The target was the Peptidase A2 domain-containing protein from Eubacteriales.

Target sequence: MAKIAMHGQGSMKETTGWFIEEMLDTGASVELLESTERTLGGVSFAVLVFEKYFMRASNRASLTVLFTSNGEDLFVDIIGAGGGQGVFFKLSWGSKEDFVYSARKVLEKRDFRELA

Starting nanobody, numbered sequentially along the chain: QVQLVESGGGLVQPGGSLRLSCAASGFPIGERRMTWVRQAPGKGPEWIATIFRDGETEYDDSTKGRFTISRDNAKNTLYLQMTSLKPEDTALYYCAKYRYGWLDDRIELYLYRGPGTQVTVSS

Backbone model:
Amino acid sequence: MAKIAMHGQGSMKETTGWFIEEMLDTGASVELLESTERTLGGVSFAVLVFEKYFMRASNRASLTVLFTSNGEDLFVDIIGAGGGQGVFFKLSWGSKEDFVYSARKVLEKRDFRELA
Amino acid sequence: QVQLVESGGGLVQPGGSLRLSCAASGFPIGERRMTWVRQAPGKGPEWIATIFRDGETEYDDSTKGRFTISRDNAKNTLYLQMTSLKPEDTALYYCAKYRYGWLDDRIELYLYRGPGTQVTVSS
């Protein structure tokens, strides 16, 4: 799966700062390429763009993560792009799915749950 | 106050070994990833190695197999064991800590490094 949505609780600023550090702790080949932040009418959001190089597959994948908050609830949309199927392409599993999965595992540490 | 102080540099002959230390204060060294960087005269900074919170390590290709990053959490110290040193390893070596965090309404990079320790490899 190269796209998931999750929901949790917490401060937008504290959670996004923590999330960036957790993602960067997964490997030296993970980089934060860009961030953009905005607040409109009591709703805030942050968009984070990461890139990761997958040595075994010799390719790159990107990850776009949108945090949306109304002050207490945090909604997180996670989208992976790029990368090939790697050595497991027949199993529909590739670099972008691995990157999305790593982000989900990070958010699960704070009890975020995937939305149906 | 975050503080990093490097030591252990010096003059060595090609093929020699050195162990660099980076003493940290103001934060636990094992809390987040830590990095060694070097800068040779007239060149930009060059990433050497990173040790992550879980103890995994990654290395730049040019030093992989010759350099080993490690840490001692009880002494709050980061290490770089260098072997098979070459003249092209001559540089100022420093450890670095960085994190992203919010300043007002923007995500900012907070970078901290020590003053560095000189390594000179020559006959």
């Amino acid at each position: 799966m190269a796209k998931i949505a999750m929901h949790g609780q917490g401060s937008m600023k504290e959670t996004t700062g923590w999330f960036i550090e957790e993602m960067l702790d997964t490997g030296a080949s993970v980089e934060l390429l860009e961030s953009t932040e905005r607040t409109l009418g009591g709703v805030s959001f942050a968009v984070l763009v990461f890139e990761k190089y997958f040595m075994r597959a010799s390719n790159r994948a990107s990850l776009t993560v949108l945090f949306t908050s109304n002050g207490e609830d945090l909604f997180v949309d996670i989208i992976g792009a790029g990368g090939g199927q790697g050595v497991f392409f027949k199993l529909s599993w590739g670099s972008k799915e691995d990157f999305v999965y790593s982000a989900r595992k990070v958010l699960e540490k704070r009890d975020f749950r995937e939305l149906a | 106050q975050v503080q990093l102080v490097e030591s252990g540099g010096g003059l060595v002959q090609p093929g020699g070994s050195l162990r660099l230390s980076c003493a940290a204060s103001g934060f636990p060294i094992g809390e987040r990833r830590m990095t060694w960087v070097r800068q040779a005269p007239g060149k930009g900074p060059e990433w050497i190695a990173t040790i992550f919170r879980d103890g995994e390590t990654e290395y730049d290709d040019s030093t992989k197999g010759r350099f080993t990053i490690s840490r001692d959490n009880a002494k709050n110290t980061l290490y770089l064991q260098m072997t098979s040193l070459k003249p092209e390893d001559t540089a100022l070596y420093y450890c670095a800590k960085y994190r992203y965090g919010w300043l007002d309404d923007r995500i900012e990079l907070y970078l901290y490094r020590g003053p560095g320790t000189q390594v000179t490899v020559s006959s």

All structures and binding effects described here were predicted by computation, and none was measured.

The first mutant was R32N+W102E, by the model's reckoning a far weaker binder than the incumbent, at this point the starting design. In the binder's CDR1, R32 had formed salt bridges with target E22 and D25. In CDR3, W102 had rested against target K13 and E37 and hydrogen-bonded to T16. The mutant could not be placed reliably. Asparagine probably gave up useful charge pairing, while glutamate put an acid near E37, but the two effects could not be separated.

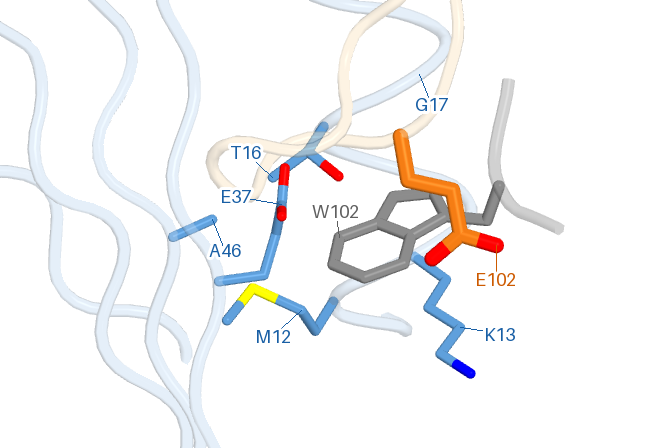
W102E overlaid on the earlier pose near target K13, T16 and E37, with the old side chain gray, the new one orange and target residues blue. These views use one predicted model apiece and draw its polar contacts as dashes; only those that persist from model to model count as bonds in the text.

In terms of predicted binding, R32Y+I107F made the binder far inferior to the incumbent. Binder I107 had lain between target I20, on a helix, and S35 and E37, on a strand. No trustworthy complex emerged. A rigid phenyl ring may have fitted that space poorly, although losing the charge of binder R32 could also have been responsible.

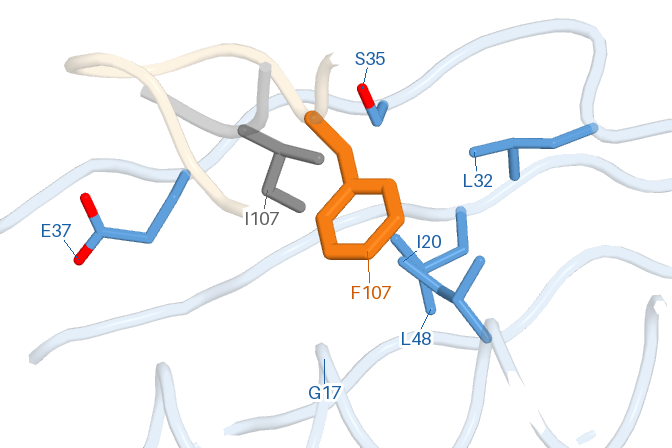
I107F beside target I20, S35 and E37.

When F52Y+W102R was introduced, modelled binding declined sharply. Binder F52, in CDR2, had covered target D25, G27 and A28, where a helix runs into a loop. Tyrosine added only a hydroxyl, whereas arginine replaced the broad ring of binder W102 with a flexible cation near target K13. The latter looked more disruptive, but the mutant's position was too uncertain to tell.

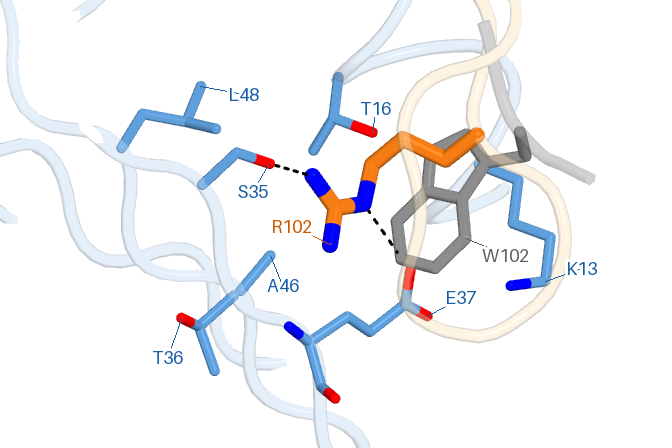
W102R among target K13, T16 and E37.

R53N+W102H: a much worse binder, as computed. Binder R53 had paired with target E22 and D25, despite lying near the positive K109. Asparagine could not supply those salt bridges, and histidine offered less surface than the tryptophan at binder position 102. Either loss might have mattered, and there was no dependable pose to check.

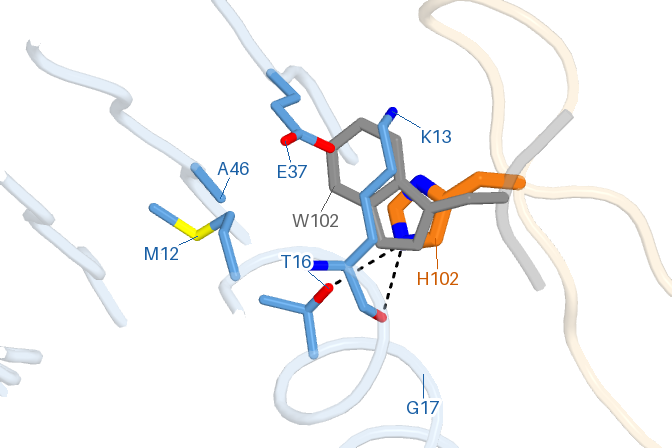
W102H near target K13, T16 and E37.

The model judged F52W+D54N a stronger binder than the incumbent. Binder W52 kept the contacts of phenylalanine, extended them to target T26, and hydrogen-bonded to the backbone of L24 and G27. Binder D54 had made no lasting contact, but N54 settled against target T26 and hydrogen-bonded to its backbone. The pose shifted, with binder R53 trading its salt bridge to target D25 for a backbone hydrogen bond.

Helix ends expose backbone groups, which plausibly suited the hydrogen-bond donors of tryptophan and asparagine. Removing an acid near an acidic surface may also have helped. Neither swap was tested alone, and both were carried forward in the new incumbent.

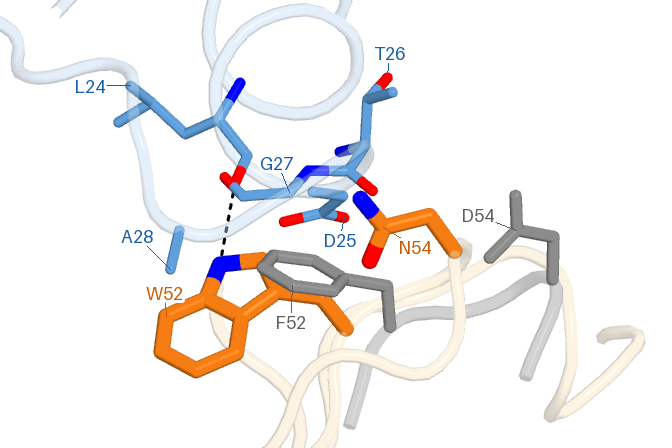
F52W+D54N along target L24, D25, T26, G27 and A28.

R32H+W102Y was expected to leave the binder inferior to this incumbent. Binder R32 had been pairing with target E21, E22 and D25, whereas H32 only hydrogen-bonded to D25. In the shifted pose, binder W102 had also reached target S35, T36, A46 and L48. Y102 lost that reach, though it stayed against K13, T16 and E37 and hydrogen-bonded to E37. The new bonds apparently did not repay the lost charge and surface.

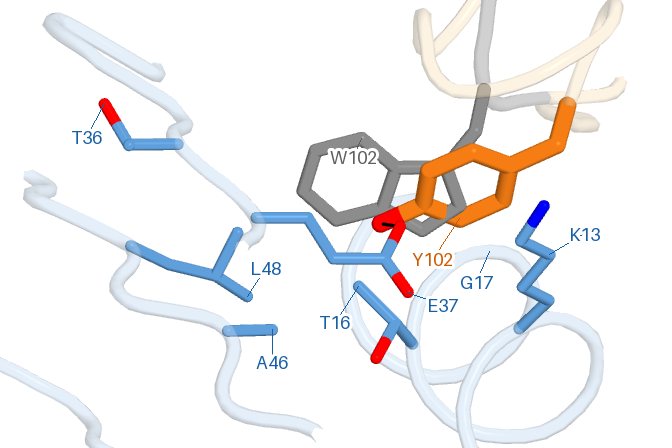
W102Y with target K13, T16, E37, A46 and L48.

With Y98V+Y100N in the incumbent, predicted binding fell steeply. Binder Y98 had only grazed target E21, but Y100 had lain across I20, E21 and L24 on the target helix. The mutant found no convincing position. A small polar amide was probably poor cover for that largely hydrophobic patch, though a role for Y98 in supporting CDR3 could not be excluded.

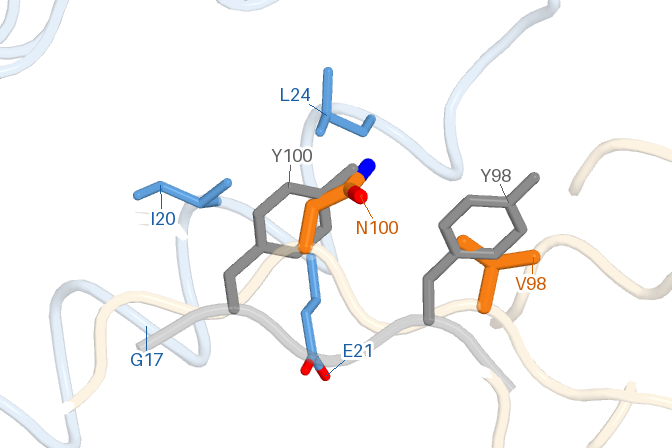
Y98V+Y100N beside target G17, I20, E21 and L24.

Y100K+I107L: a far worse binder in the prediction. Both original residues had touched target I20, and binder I107 had also met target L32 and S35. Leucine preserved the hydrophobic character, while lysine put a charge where a ring had covered nonpolar side chains. That made Y100K the likelier cause, although no reliable structure supported the inference.

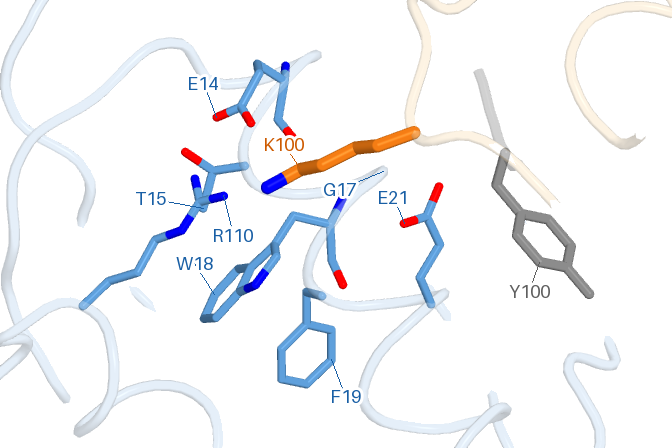
Y100K overlaid on the earlier pose, with target G17, W18, F19 and E21.

By the model's estimate, R53T+W102Y bound more weakly than the incumbent. Binder T53 hydrogen-bonded to the backbone of target D25 and T26 but lacked the arginine's salt bridge to E22. Binder Y102 again fell short of target S35, T36, A46 and L48, and binder D105 lost its links to target E37 and R38. Any relief from removing a positive charge near target K109 seemed too small to compensate.

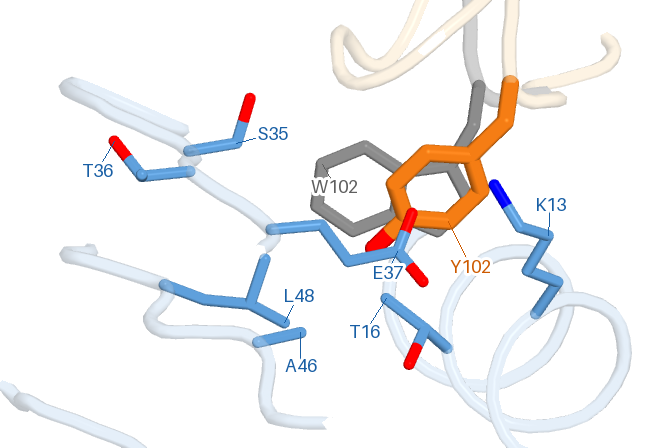
W102Y among target K13, T16, S35, E37 and L48.

For computed binding, D105Y+I107L put the binder roughly on par with the incumbent, which was retained. Binder D105 had made a salt bridge with target R38 and a backbone hydrogen bond with E37, while Y105 merely brushed T36 and E37. Binder L107 still rested on target I20 and S35. This suggested that the salt bridge was dispensable and leucine acceptable, unless the swaps offset each other.

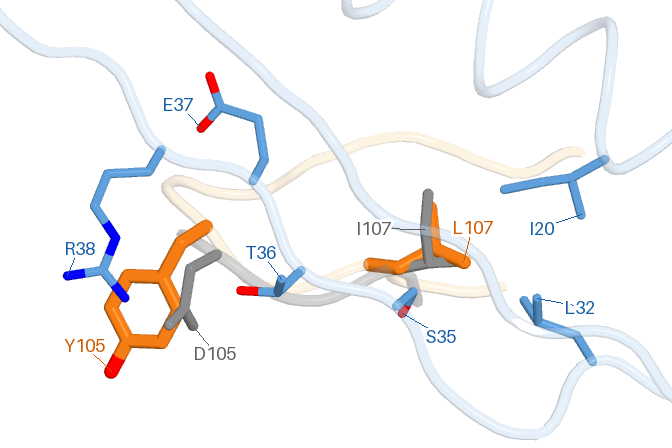
D105Y+I107L near target I20, S35, E37 and R38.

Introducing E56Y+D105K caused a large decline in modelled binding. Binder E56 had hydrogen-bonded to the backbone of target A28, and a bulky ring may have disturbed that edge of CDR2. At binder position 105, lysine could have turned attraction to target R38 into repulsion. Both ideas remained conjecture, since the mutant had no well-defined placement.

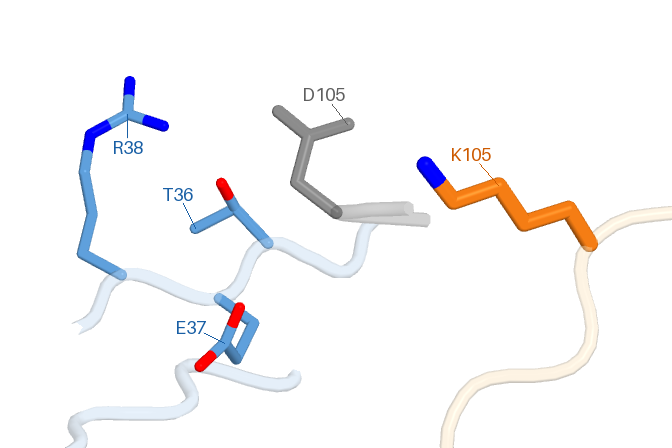
D105K overlaid on the earlier pose beside target T36, E37 and R38.

W52F+I107T: predicted to be a much worse binder. Returning binder position 52 to phenylalanine shrank the ring over target D25 through A28 and removed its hydrogen-bond donor. Threonine made binder position 107 smaller and more polar beside target I20 and L32. No credible pose was obtained, and either side of the interface might have suffered.

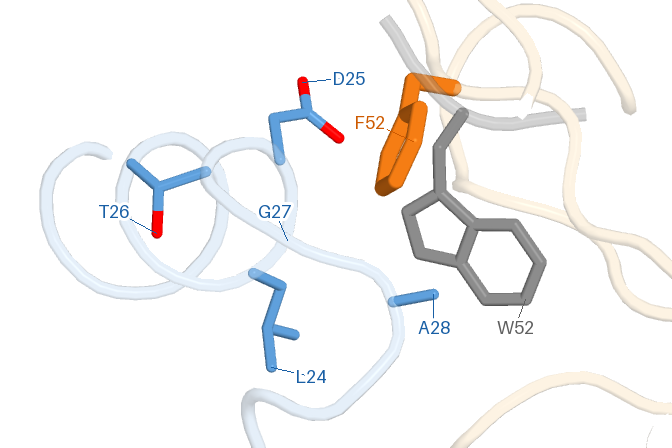
W52F against target L24, D25, T26, G27 and A28.

The model rated Y100D+D105G a far weaker binder than the incumbent and could not settle on its position. Aspartate at binder position 100 removed the ring from target I20 and L24 and brought a negative charge toward E21, probably a double penalty. Glycine at binder position 105 gave up the pairing with target R38 and may have loosened CDR3.

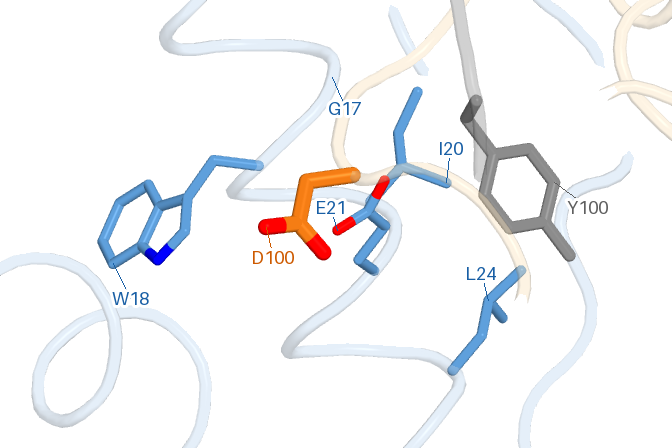
Y100D overlaid on the earlier pose near target I20, E21 and L24.

In predicted binding, E58R+R99F made the binder superior to the incumbent. Binder E58 had scarcely reached target A28, and binder R99 had scarcely reached target E21. Their replacements, R58 and F99, each packed against the same partner. Nearby, binder R33 took over the salt bridge to target E21 from binder R32 and gained a hydrogen bond from its backbone to target D25.

Arginine's longer chain and phenylalanine's flat face may have filled gaps at the interface, but neither swap could be credited individually. Both joined W52 and N54 in the new incumbent.

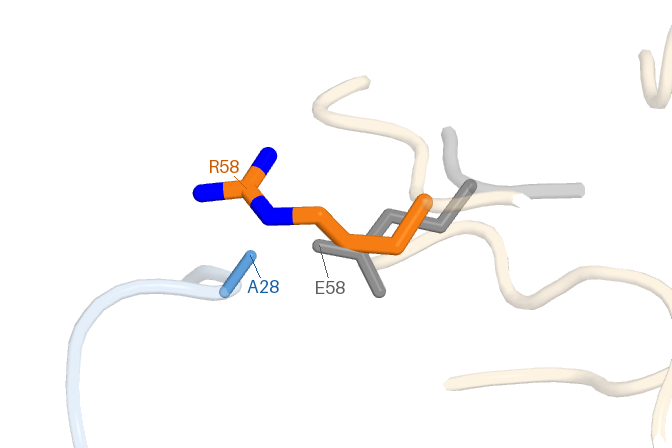
E58R next to target A28.

When R53Y+D105E was added, computed binding dropped heavily. Binder Y53 kept the backbone hydrogen bond to target D25 and the contact with T26, but lost the salt bridge to E22. Binder R33 also lost its pairing with target E21. Binder position 105 made only glancing contact with either acid in place, so weaker charge pairing along the helix seemed the better explanation.

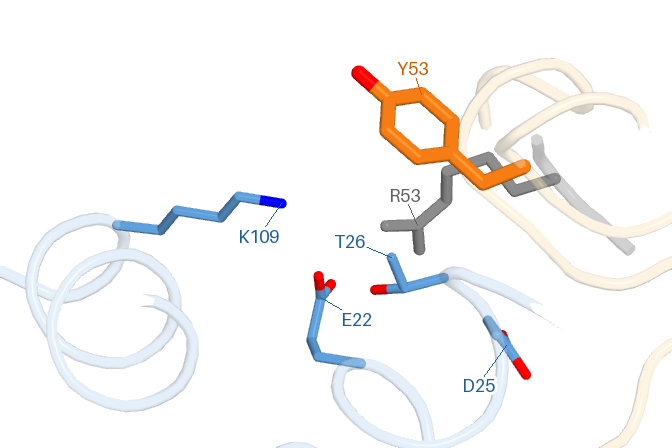
R53Y with target E22, D25, T26 and K109.

R53Y+F99V: a far worse binder, according to the model. Binder Y53 again lacked the salt bridge to target E22, and the smaller V99 hardly met target E21. Binder R32 picked up E21 as R33 let it go. Two large declines sharing R53Y suggested that the arginine mattered, though each included a second swap.

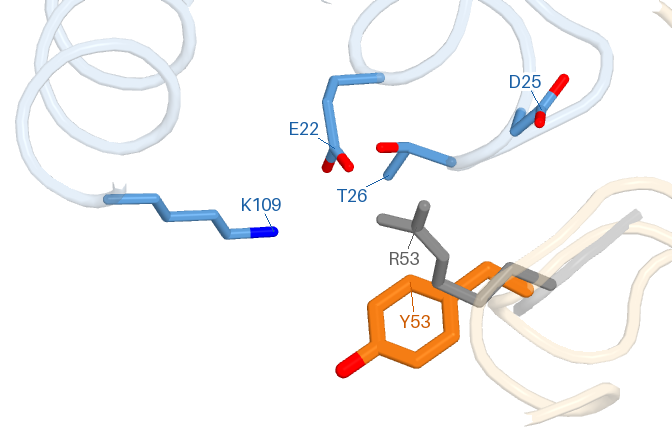
R53Y in the R53Y+F99V mutant, near target E22, D25, T26 and K109.

By the model's reckoning, R33G+R106N bound much more weakly than the incumbent. Binder R33 had bridged target E21 and D25 while leaning on L24, and glycine kept only the backbone hydrogen bond to D25. The pose moved, and binder R32 lost its salt bridge to target E22. Binder R106 had only skimmed target E37 and N106 made no stable contact, so removing R33 probably did most of the damage.

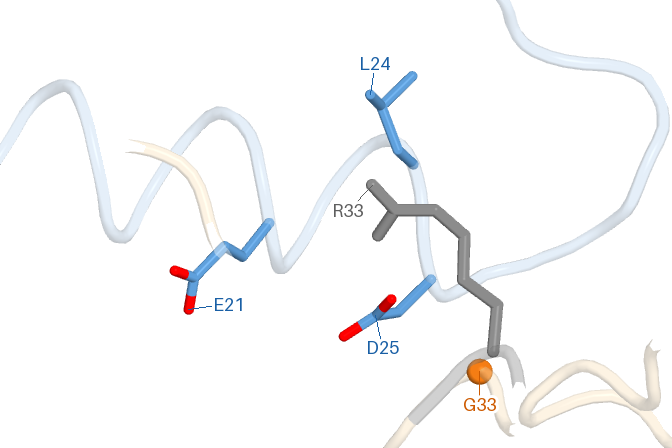
R33G facing target E21, L24 and D25.

Y100W+D104G left the binder inferior to the incumbent in modelled affinity. Binder W100 retained target I20, L24 and L32 and added packing against E21, while G104 preserved the backbone hydrogen bond to target K13. These local contacts did not explain the decline. The larger ring may have displaced binder R33, which lost its contacts with target E21 and L24, or glycine may have made the loop too flexible.

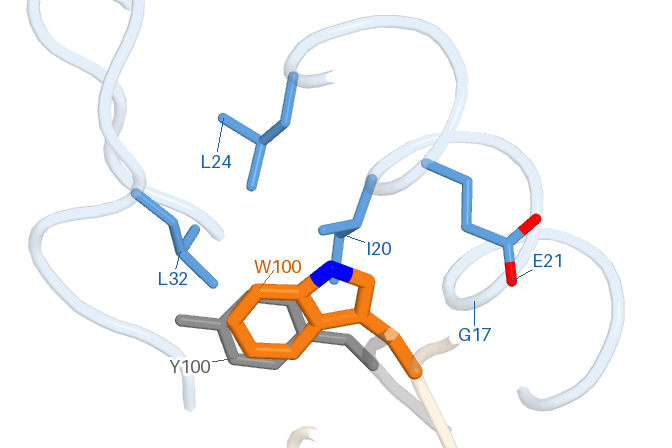
Y100W among target I20, E21, L24 and L32.

With K97N+I107Y introduced, predicted binding declined greatly. Binder I107 had touched target I20 and E37. Y107 left E37 but lay against T16, I20, S35 and L48 and hydrogen-bonded to T16. Binder position 97 had no persistent target contact before or after, so the contacts offered no clear cause. The ring may have strained the fit, or K97 may have helped to shape CDR3.

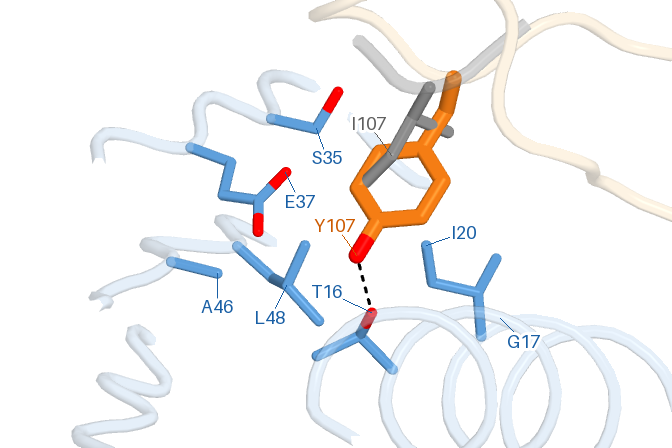
I107Y with target T16, I20, S35, E37 and L48.

The best design overall carried F52W+D54N+E58R+R99F. It was predicted to bind far better than the starting nanobody, with moderate confidence in the modelled interface.

Final sequence: QVQLVESGGGLVQPGGSLRLSCAASGFPIGERRMTWVRQAPGKGPEWIATIWRNGETRYDDSTKGRFTISRDNAKNTLYLQMTSLKPEDTALYYCAKYFYGWLDDRIELYLYRGPGTQVTVSS

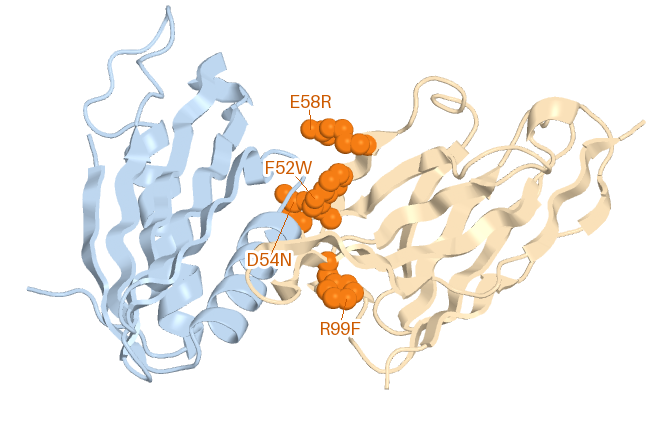
The whole final complex, with the target pale blue, the binder pale orange and the side chains changed by F52W+D54N+E58R+R99F as orange spheres.

The predictions favored a binder that met the target's acidic helix face, E21, E22 and D25, with arginines at binder positions 32, 33 and 53. Where that helix ran into a loop, from target L24 to A28, they favored close packing and hydrogen bonds to the backbone, supplied by binder W52, N54 and E56, with R58 resting on target A28. In CDR3 they favored phenylalanine at 99 against target E21, tyrosine at 100 over target I20, L24 and L32, and tryptophan at 102 between target K13, T16 and E37. Binder position 107 fared best with a medium-sized aliphatic side chain, isoleucine or apparently leucine, against target I20.

Because swaps always came in pairs, these single-position preferences remained inferences. The changes to avoid in the binder, as predicted, were removing the arginines at 32, 33 or 53, shrinking W102, putting a small polar or charged residue at 100, and placing an aromatic or polar one at 107. Extra bulk was no general remedy: it accompanied a predicted gain at 52, but mutants with larger rings at 100 and 107 fared worse even where those rings touched more of the target.